# Mutating a minibinder against a Bacteroidota GNAT acetyltransferase

The target, an acetyltransferase (GNAT) domain-containing protein from Bacteroidota: MILLEEYSEAYLAKSWEWLNDTQIKSLTNTTDFTKAEQQKWFLNLAKKVDYKIWGVSFDGVPIGVFGIKNIDLLCKEGEYWGYIGEKEYWGKGLGEIIINEVLHIATFTLGLDCVYLKVLESNKVARNLYKKCHFKEIRQDNGIITMVKGLQ

The starting design, a 91-residue minibinder: MIVLTEALRRRIARRIVRRYPLRFLIELYEDVGVKLRLRVEDEDGDEYVVEITGVTEEDDDDDSFRVRFRLYNVRTGEEREVELELDDDDD

Modelled complex:
Amino acid sequence: MILLEEYSEAYLAKSWEWLNDTQIKSLTNTTDFTKAEQQKWFLNLAKKVDYKIWGVSFDGVPIGVFGIKNIDLLCKEGEYWGYIGEKEYWGKGLGEIIINEVLHIATFTLGLDCVYLKVLESNKVARNLYKKCHFKEIRQDNGIITMVKGLQ
Amino acid sequence: MIVLTEALRRRIARRIVRRYPLRFLIELYEDVGVKLRLRVEDEDGDEYVVEITGVTEEDDDDDSFRVRFRLYNVRTGEEREVELELDDDDD
């Protein structure tokens, strides 16, 4: 059972492990960061008005982090992002379930009219997942594809 | 009343083309009715929201598009409906 949870210190610790894994770092286009930078970011989360983040668990097991950043309430849009950090949970259809839960929140809690995302051109698995979720590829710049979905 | 100066017109056109390829803009609008909005600043620093309300391809012109949008000045609350002709060279 997928559950979106408050981003806690437990997810902070797991995020360090997940985002320092070479494969995950590469697929998510994550730049290097220090423990100090991560801690500062965590302490400032509650102050961010344009940013929503969740830890995600499957049957009580933390498996990933997902969110919407760059929320613009005048343009009614935001940028979806996230990853499943626990690799044994890949390829099980969980990504689609999680995306739909995040998009439901974007629609009904945040009042957004559209959501966009950025994905590496080389990440064909993620691109295919997003197309299945009805995102459309609209732009490619320097190996990064921007995709957009309207919310209803 | 919002005055659509040439400088503001060019900023709006550039912002639209940089955000959305014009050919895909028709597809996005027709397919899903997506409410697309952009932020643009004018030369004086006033901020506007551009809400695209329609896109059509022009007859007889090479890759020319007629884009309709609502322009909203964030500071004053003033609104104006605008229609511009855009093409490949507006970037």

The site had two neighboring parts. On one side, the target's strand residues K136, I138 and R139 faced the binder's first two helices and the loop between them. On the other, the target's D72, L74, C75 and D113 met the binder's K35, R37, R39 and V74. Binder R19 also formed a salt bridge with the target's E77.

All structures and binding outcomes described here were computed, and none was measured.

## Round 1: R19K, D59G and L84Q

With R19K, D59G and L84Q, predicted affinity rose, and this became the working design. In helix 1, K19 preserved the salt bridge to the target's E77 and added a backbone hydrogen bond with its R139. Binder R37 also began to pack against target K76. Positions 59, in a loop, and 84, in strand 4, had no lasting target contact before or after, so the lysine was the likeliest contributor, though it was not tested alone.

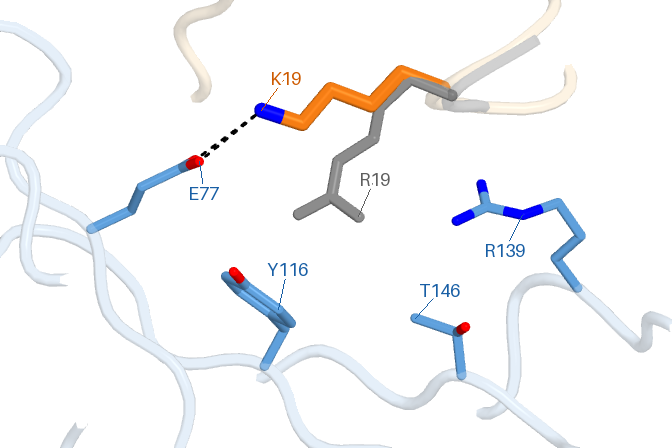
R19K beside the target's E77, Y116, R139 and T146, with the old side chain gray, the new one orange and target residues blue. These views use one predicted model apiece and draw its polar contacts as dashes; the text follows the consensus of the predictions, so the two can differ.

## Round 2: P21Y

P21Y lowered predicted affinity. Both proline and tyrosine lay against the target's I138, but binder R37 lost its packing with target K76. Proline restricts the backbone, so removing it may have loosened the loop after helix 1.

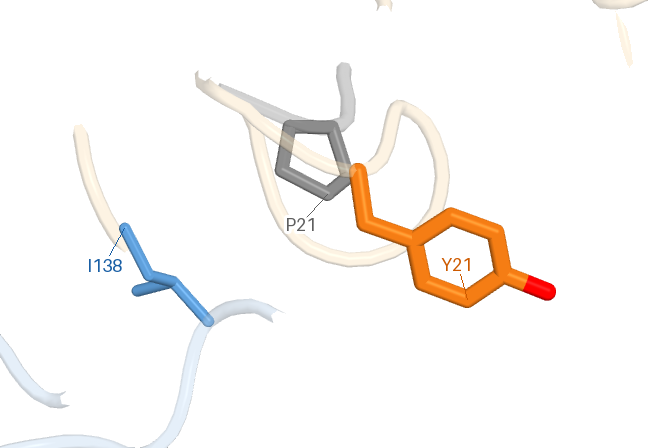
P21Y next to the target's I138.

## Round 3: K19N, V34L and R37Y

Combining K19N, V34L and R37Y brought a large fall in predicted affinity, and the binder could no longer be placed reliably. K19 had paired with the target's E77. R37, in strand 1, had bridged to the target's D113, hydrogen-bonded to its C75 backbone and packed against its C75 and K76. Neutral replacements could sustain neither salt bridge, a plausible cause, although the change at loop residue V34, which had only grazed target G150, may have contributed.

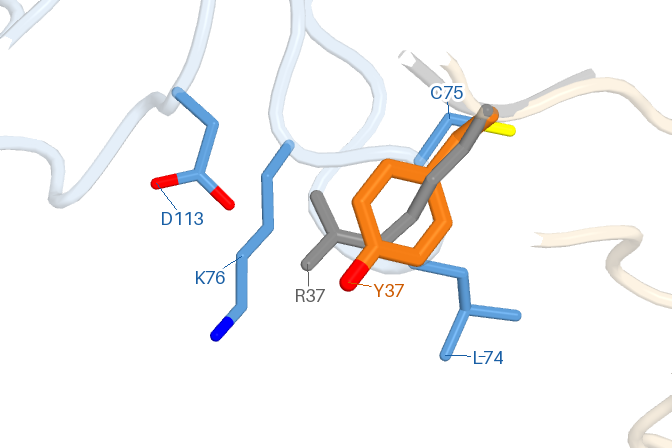
R37Y overlaid on the working design's pose, with the target's L74, C75, K76 and D113.

## Round 4: L38A, G59D and Q84L

L38A, G59D and Q84L left predicted affinity about the same and were not kept. Position 38, in strand 1, brushed the target's C75 with either side chain. Binder V49 gained packing with target L74, while binder Y20 and R37 lost theirs with target I138 and K76, respectively. Restoring the starting residues at 59 and 84 without evident cost further implicated K19 in the first gain.

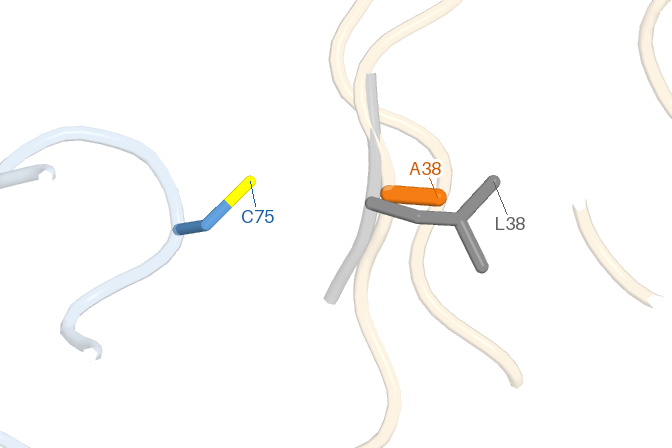
L38A near the target's C75.

## Round 5: F24V and L36M

Predicted affinity rose with F24V and L36M, and both entered the working design. In the loop, F24 had packed against the target's K136 and I138, whereas valine retained only I138. In strand 1, methionine gave up the contact L36 had made with target C114. Meanwhile, binder V49 settled against target L74. Shedding contacts may have let the binder seat better, but the two effects were not separated.

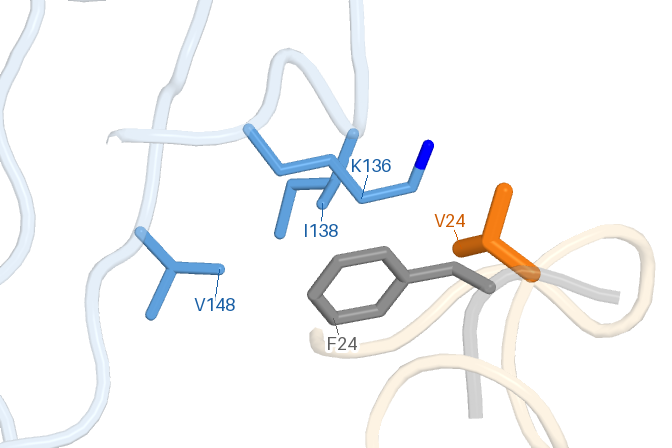
F24V with the target's K136, I138 and V148.

## Round 6: R18D, V24W and R39K

R18D, V24W and R39K together cut predicted affinity sharply. Aspartate at 18, in helix 1, kept the backbone hydrogen bond to the target's R139 and removed a nearby like charge, which by itself looked favorable. However, W24 lost the contact with target I138. In strand 1, K39 still bridged to target D72 but packed against the target's C75 instead of its L74. Losing contact with both hydrophobic side chains may explain the drop.

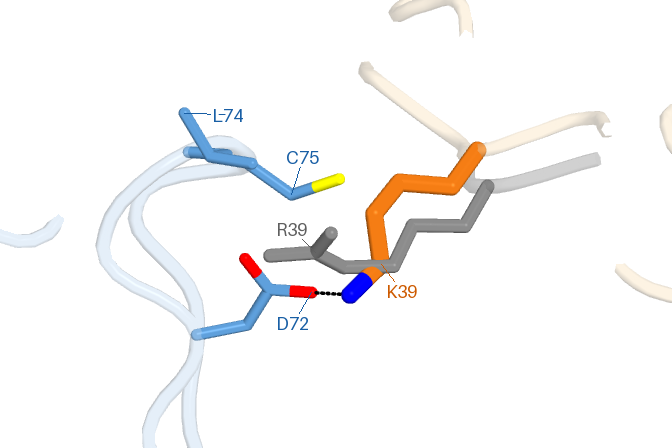
R39K beside the target's D72, L74 and C75.

## Round 7: L28E, V34S and K35R

After L28E, V34S and K35R, predicted affinity fell steeply, and no dependable binding arrangement emerged. L28, in helix 2, had rested on the target's I138, a poor partner for a charged glutamate. In the following loop, V34 had lightly touched the target's C114 and V148 to G150, and K35 had lain against its D113. L28E was the chemical suspect, though any of the three could have mattered.

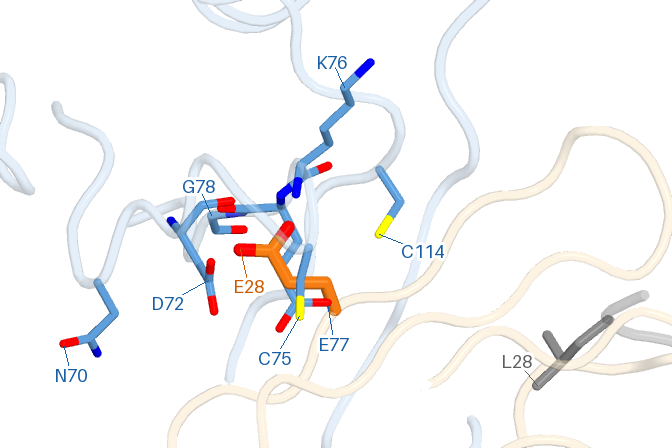
L28E overlaid on the working design's pose, with target residues including D72, C75, K76, E77 and C114.

## Round 8: V24I and V49S

The pair V24I and V49S also produced a large fall in predicted affinity. I24 still met the target's I138, and S49, in strand 2, still met its L74, but binder R37 lost its hydrogen bond to the target's C75 backbone. Serine offers a leucine little nonpolar surface, and the longer isoleucine might have shifted the binder, so either could have disturbed that bond.

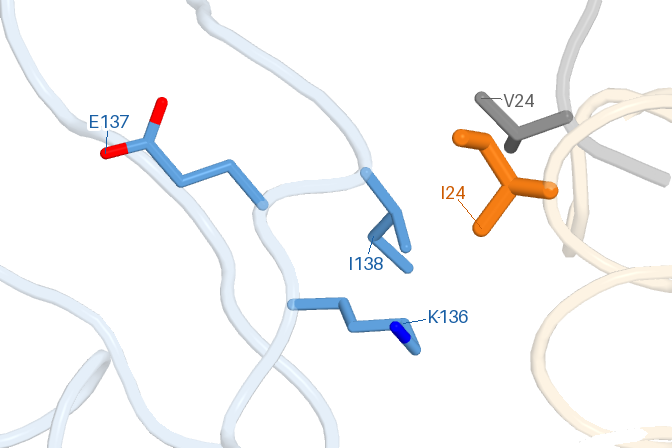
V24I near the target's K136, E137 and I138.

## Round 9: R18Y, E27S and K35R

Predicted affinity fell with R18Y, E27S and K35R. Y18 retained the backbone hydrogen bond to the target's R139, and R35 stayed against its D113. The clearest change was in helix 2, where E27 had both packed against and formed a salt bridge with target K136, while serine offered only a hydrogen bond. Binder D31 picked up a salt bridge to that lysine, apparently without offsetting the combined losses.

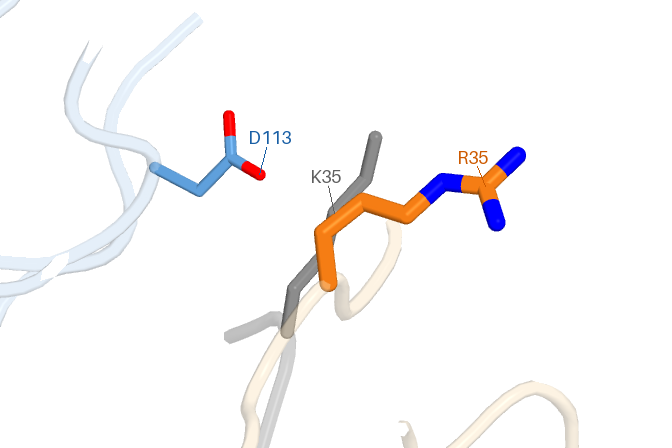
K35R next to the target's D113.

## Round 10: V32L

V32L alone raised predicted affinity and joined the working design. From helix 2, valine had scarcely reached the target's K136, whereas leucine packed against it. A lysine has a long aliphatic stem beneath its charge, and the extra reach probably let leucine exploit that surface.

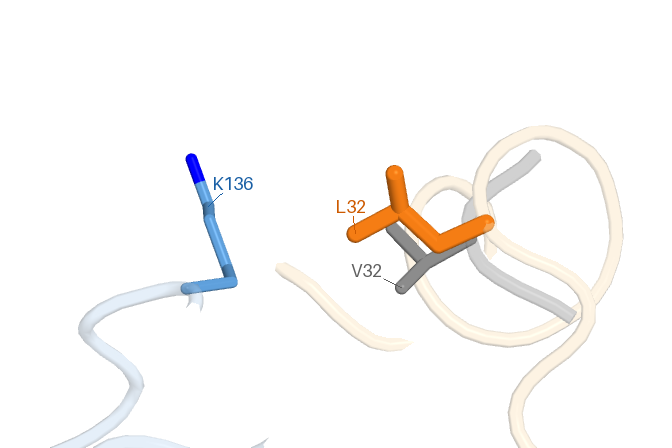
V32L beside the target's K136.

## Round 11: Y20F, E41V and Y72R

With binder mutations Y20F, E41V and Y72R, predicted affinity declined. Loop residue Y20 had skimmed the target's E77, I138 and R139, and phenylalanine packed more fully on I138. Yet binder K19 lost its backbone hydrogen bond to target R139, and binder L32 came away from target K136, which may have outweighed that gain. Binder positions 41 and 72, in strands 1 and 3, stayed outside the interface.

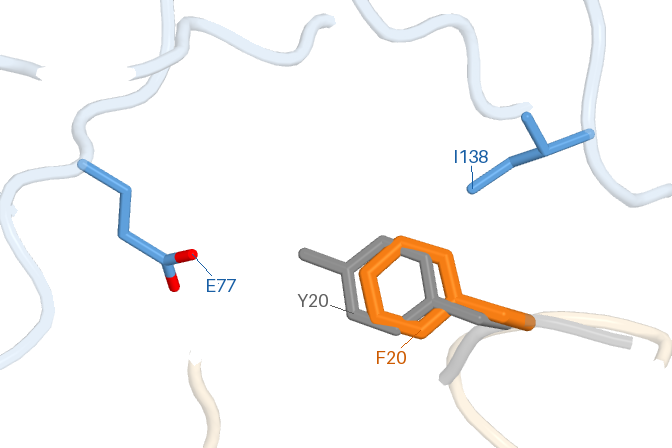
Y20F with the target's E77 and I138.

## Round 12: Y20F and R75K

Pairing Y20F with the binder loop mutation R75K again lowered predicted affinity. F20 only brushed the target's I138 and R139, losing tyrosine's faint contact with its E77, and neither residue at binder position 75 engaged the target. Two falls sharing Y20F hinted that the hydroxyl mattered, though the contacts gave no clear explanation.

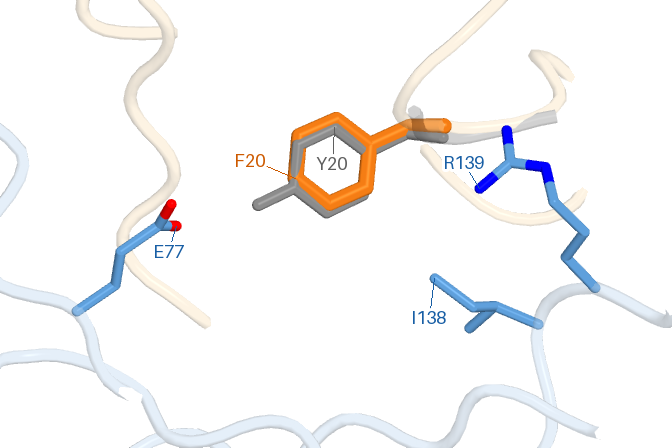
Y20F near the target's E77, I138 and R139.

## Round 13: K35P

K35P made little difference to predicted affinity and was not adopted. Proline packed against the target's D113 as lysine had, suggesting that this loop position did not need a positive charge.

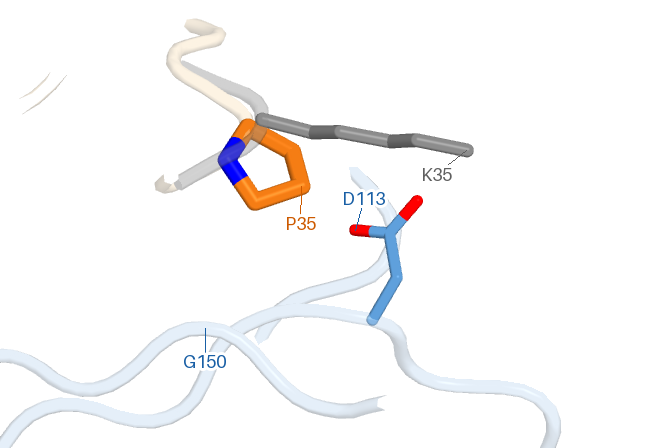
K35P beside the target's D113 and G150.

## Round 14: K35P and D91A

Predicted affinity held steady under K35P and D91A, so the working design stood. P35 again rested on the target's D113, and the binder's C-terminal residue made no persistent contact as aspartate or alanine.

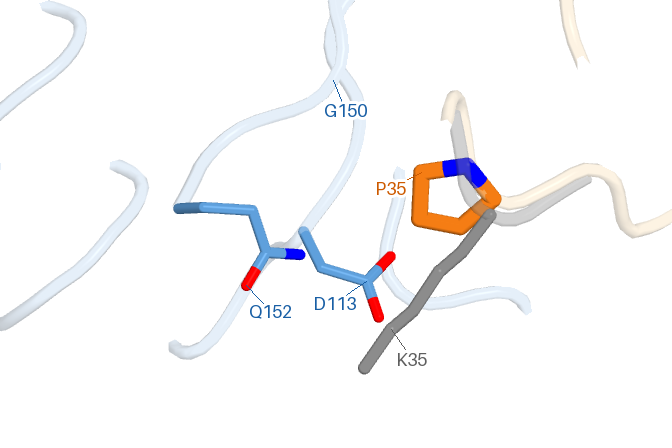
K35P with the target's D113, G150 and Q152.

## Round 15: E58V and V82G

E58V and V82G left predicted affinity essentially unchanged and were set aside. Neither position 58, in a loop, nor 82, in strand 4, engaged the target before or after.

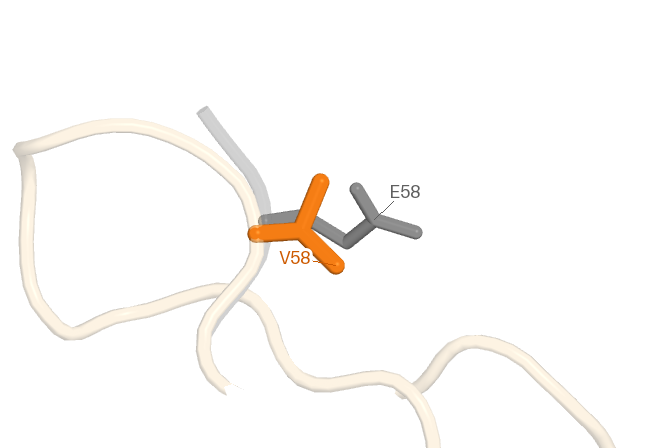
E58V, with no target residue close enough to be drawn.

## The resulting design

The best design came from round 10 and carried R19K, F24V, V32L, L36M, D59G and L84Q. Its interface was modelled with confidence, and its predicted affinity was far above that of the start.

Its sequence: MIVLTEALRRRIARRIVRKYPLRVLIELYEDLGVKMRLRVEDEDGDEYVVEITGVTEEGDDDDSFRVRFRLYNVRTGEEREVEQELDDDDD

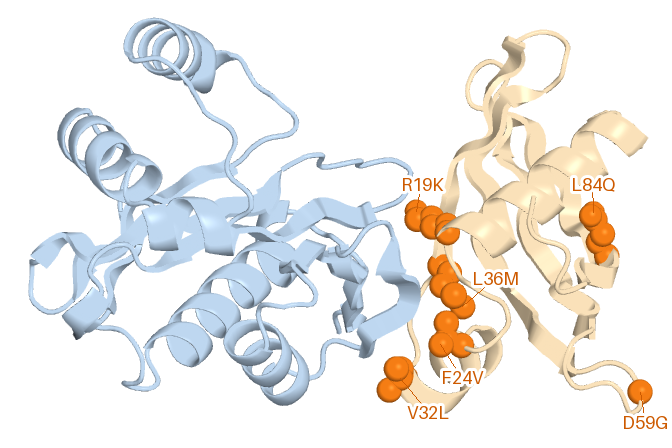
The final complex, with the target pale blue, the binder pale orange and side chains that differ from the start as orange spheres.

## What this target wants from a binder

The predictions favored nonpolar binder side chains at two places: V24, L28 and L32 over the target's I138 and K136, and V49 and V74 against its L74. Leucine beat valine at 32, the only gain traced to a single mutation, while compact valine appeared to suit 24.

Around these, the favored designs matched charges, pairing binder K19, E27, R37 and R39 with target E77, K136, D113 and D72, respectively. They also hydrogen-bonded from binder R37 to the target's C75 backbone and from binder R23 to its I138 backbone. Binder P21, and probably Y20, were worth keeping, whereas position 35 tolerated proline.

The predictions argued against neutralizing those charged residues, putting polar side chains at 28 or 49, or enlarging 24, although each warning rested on mutations made in combination.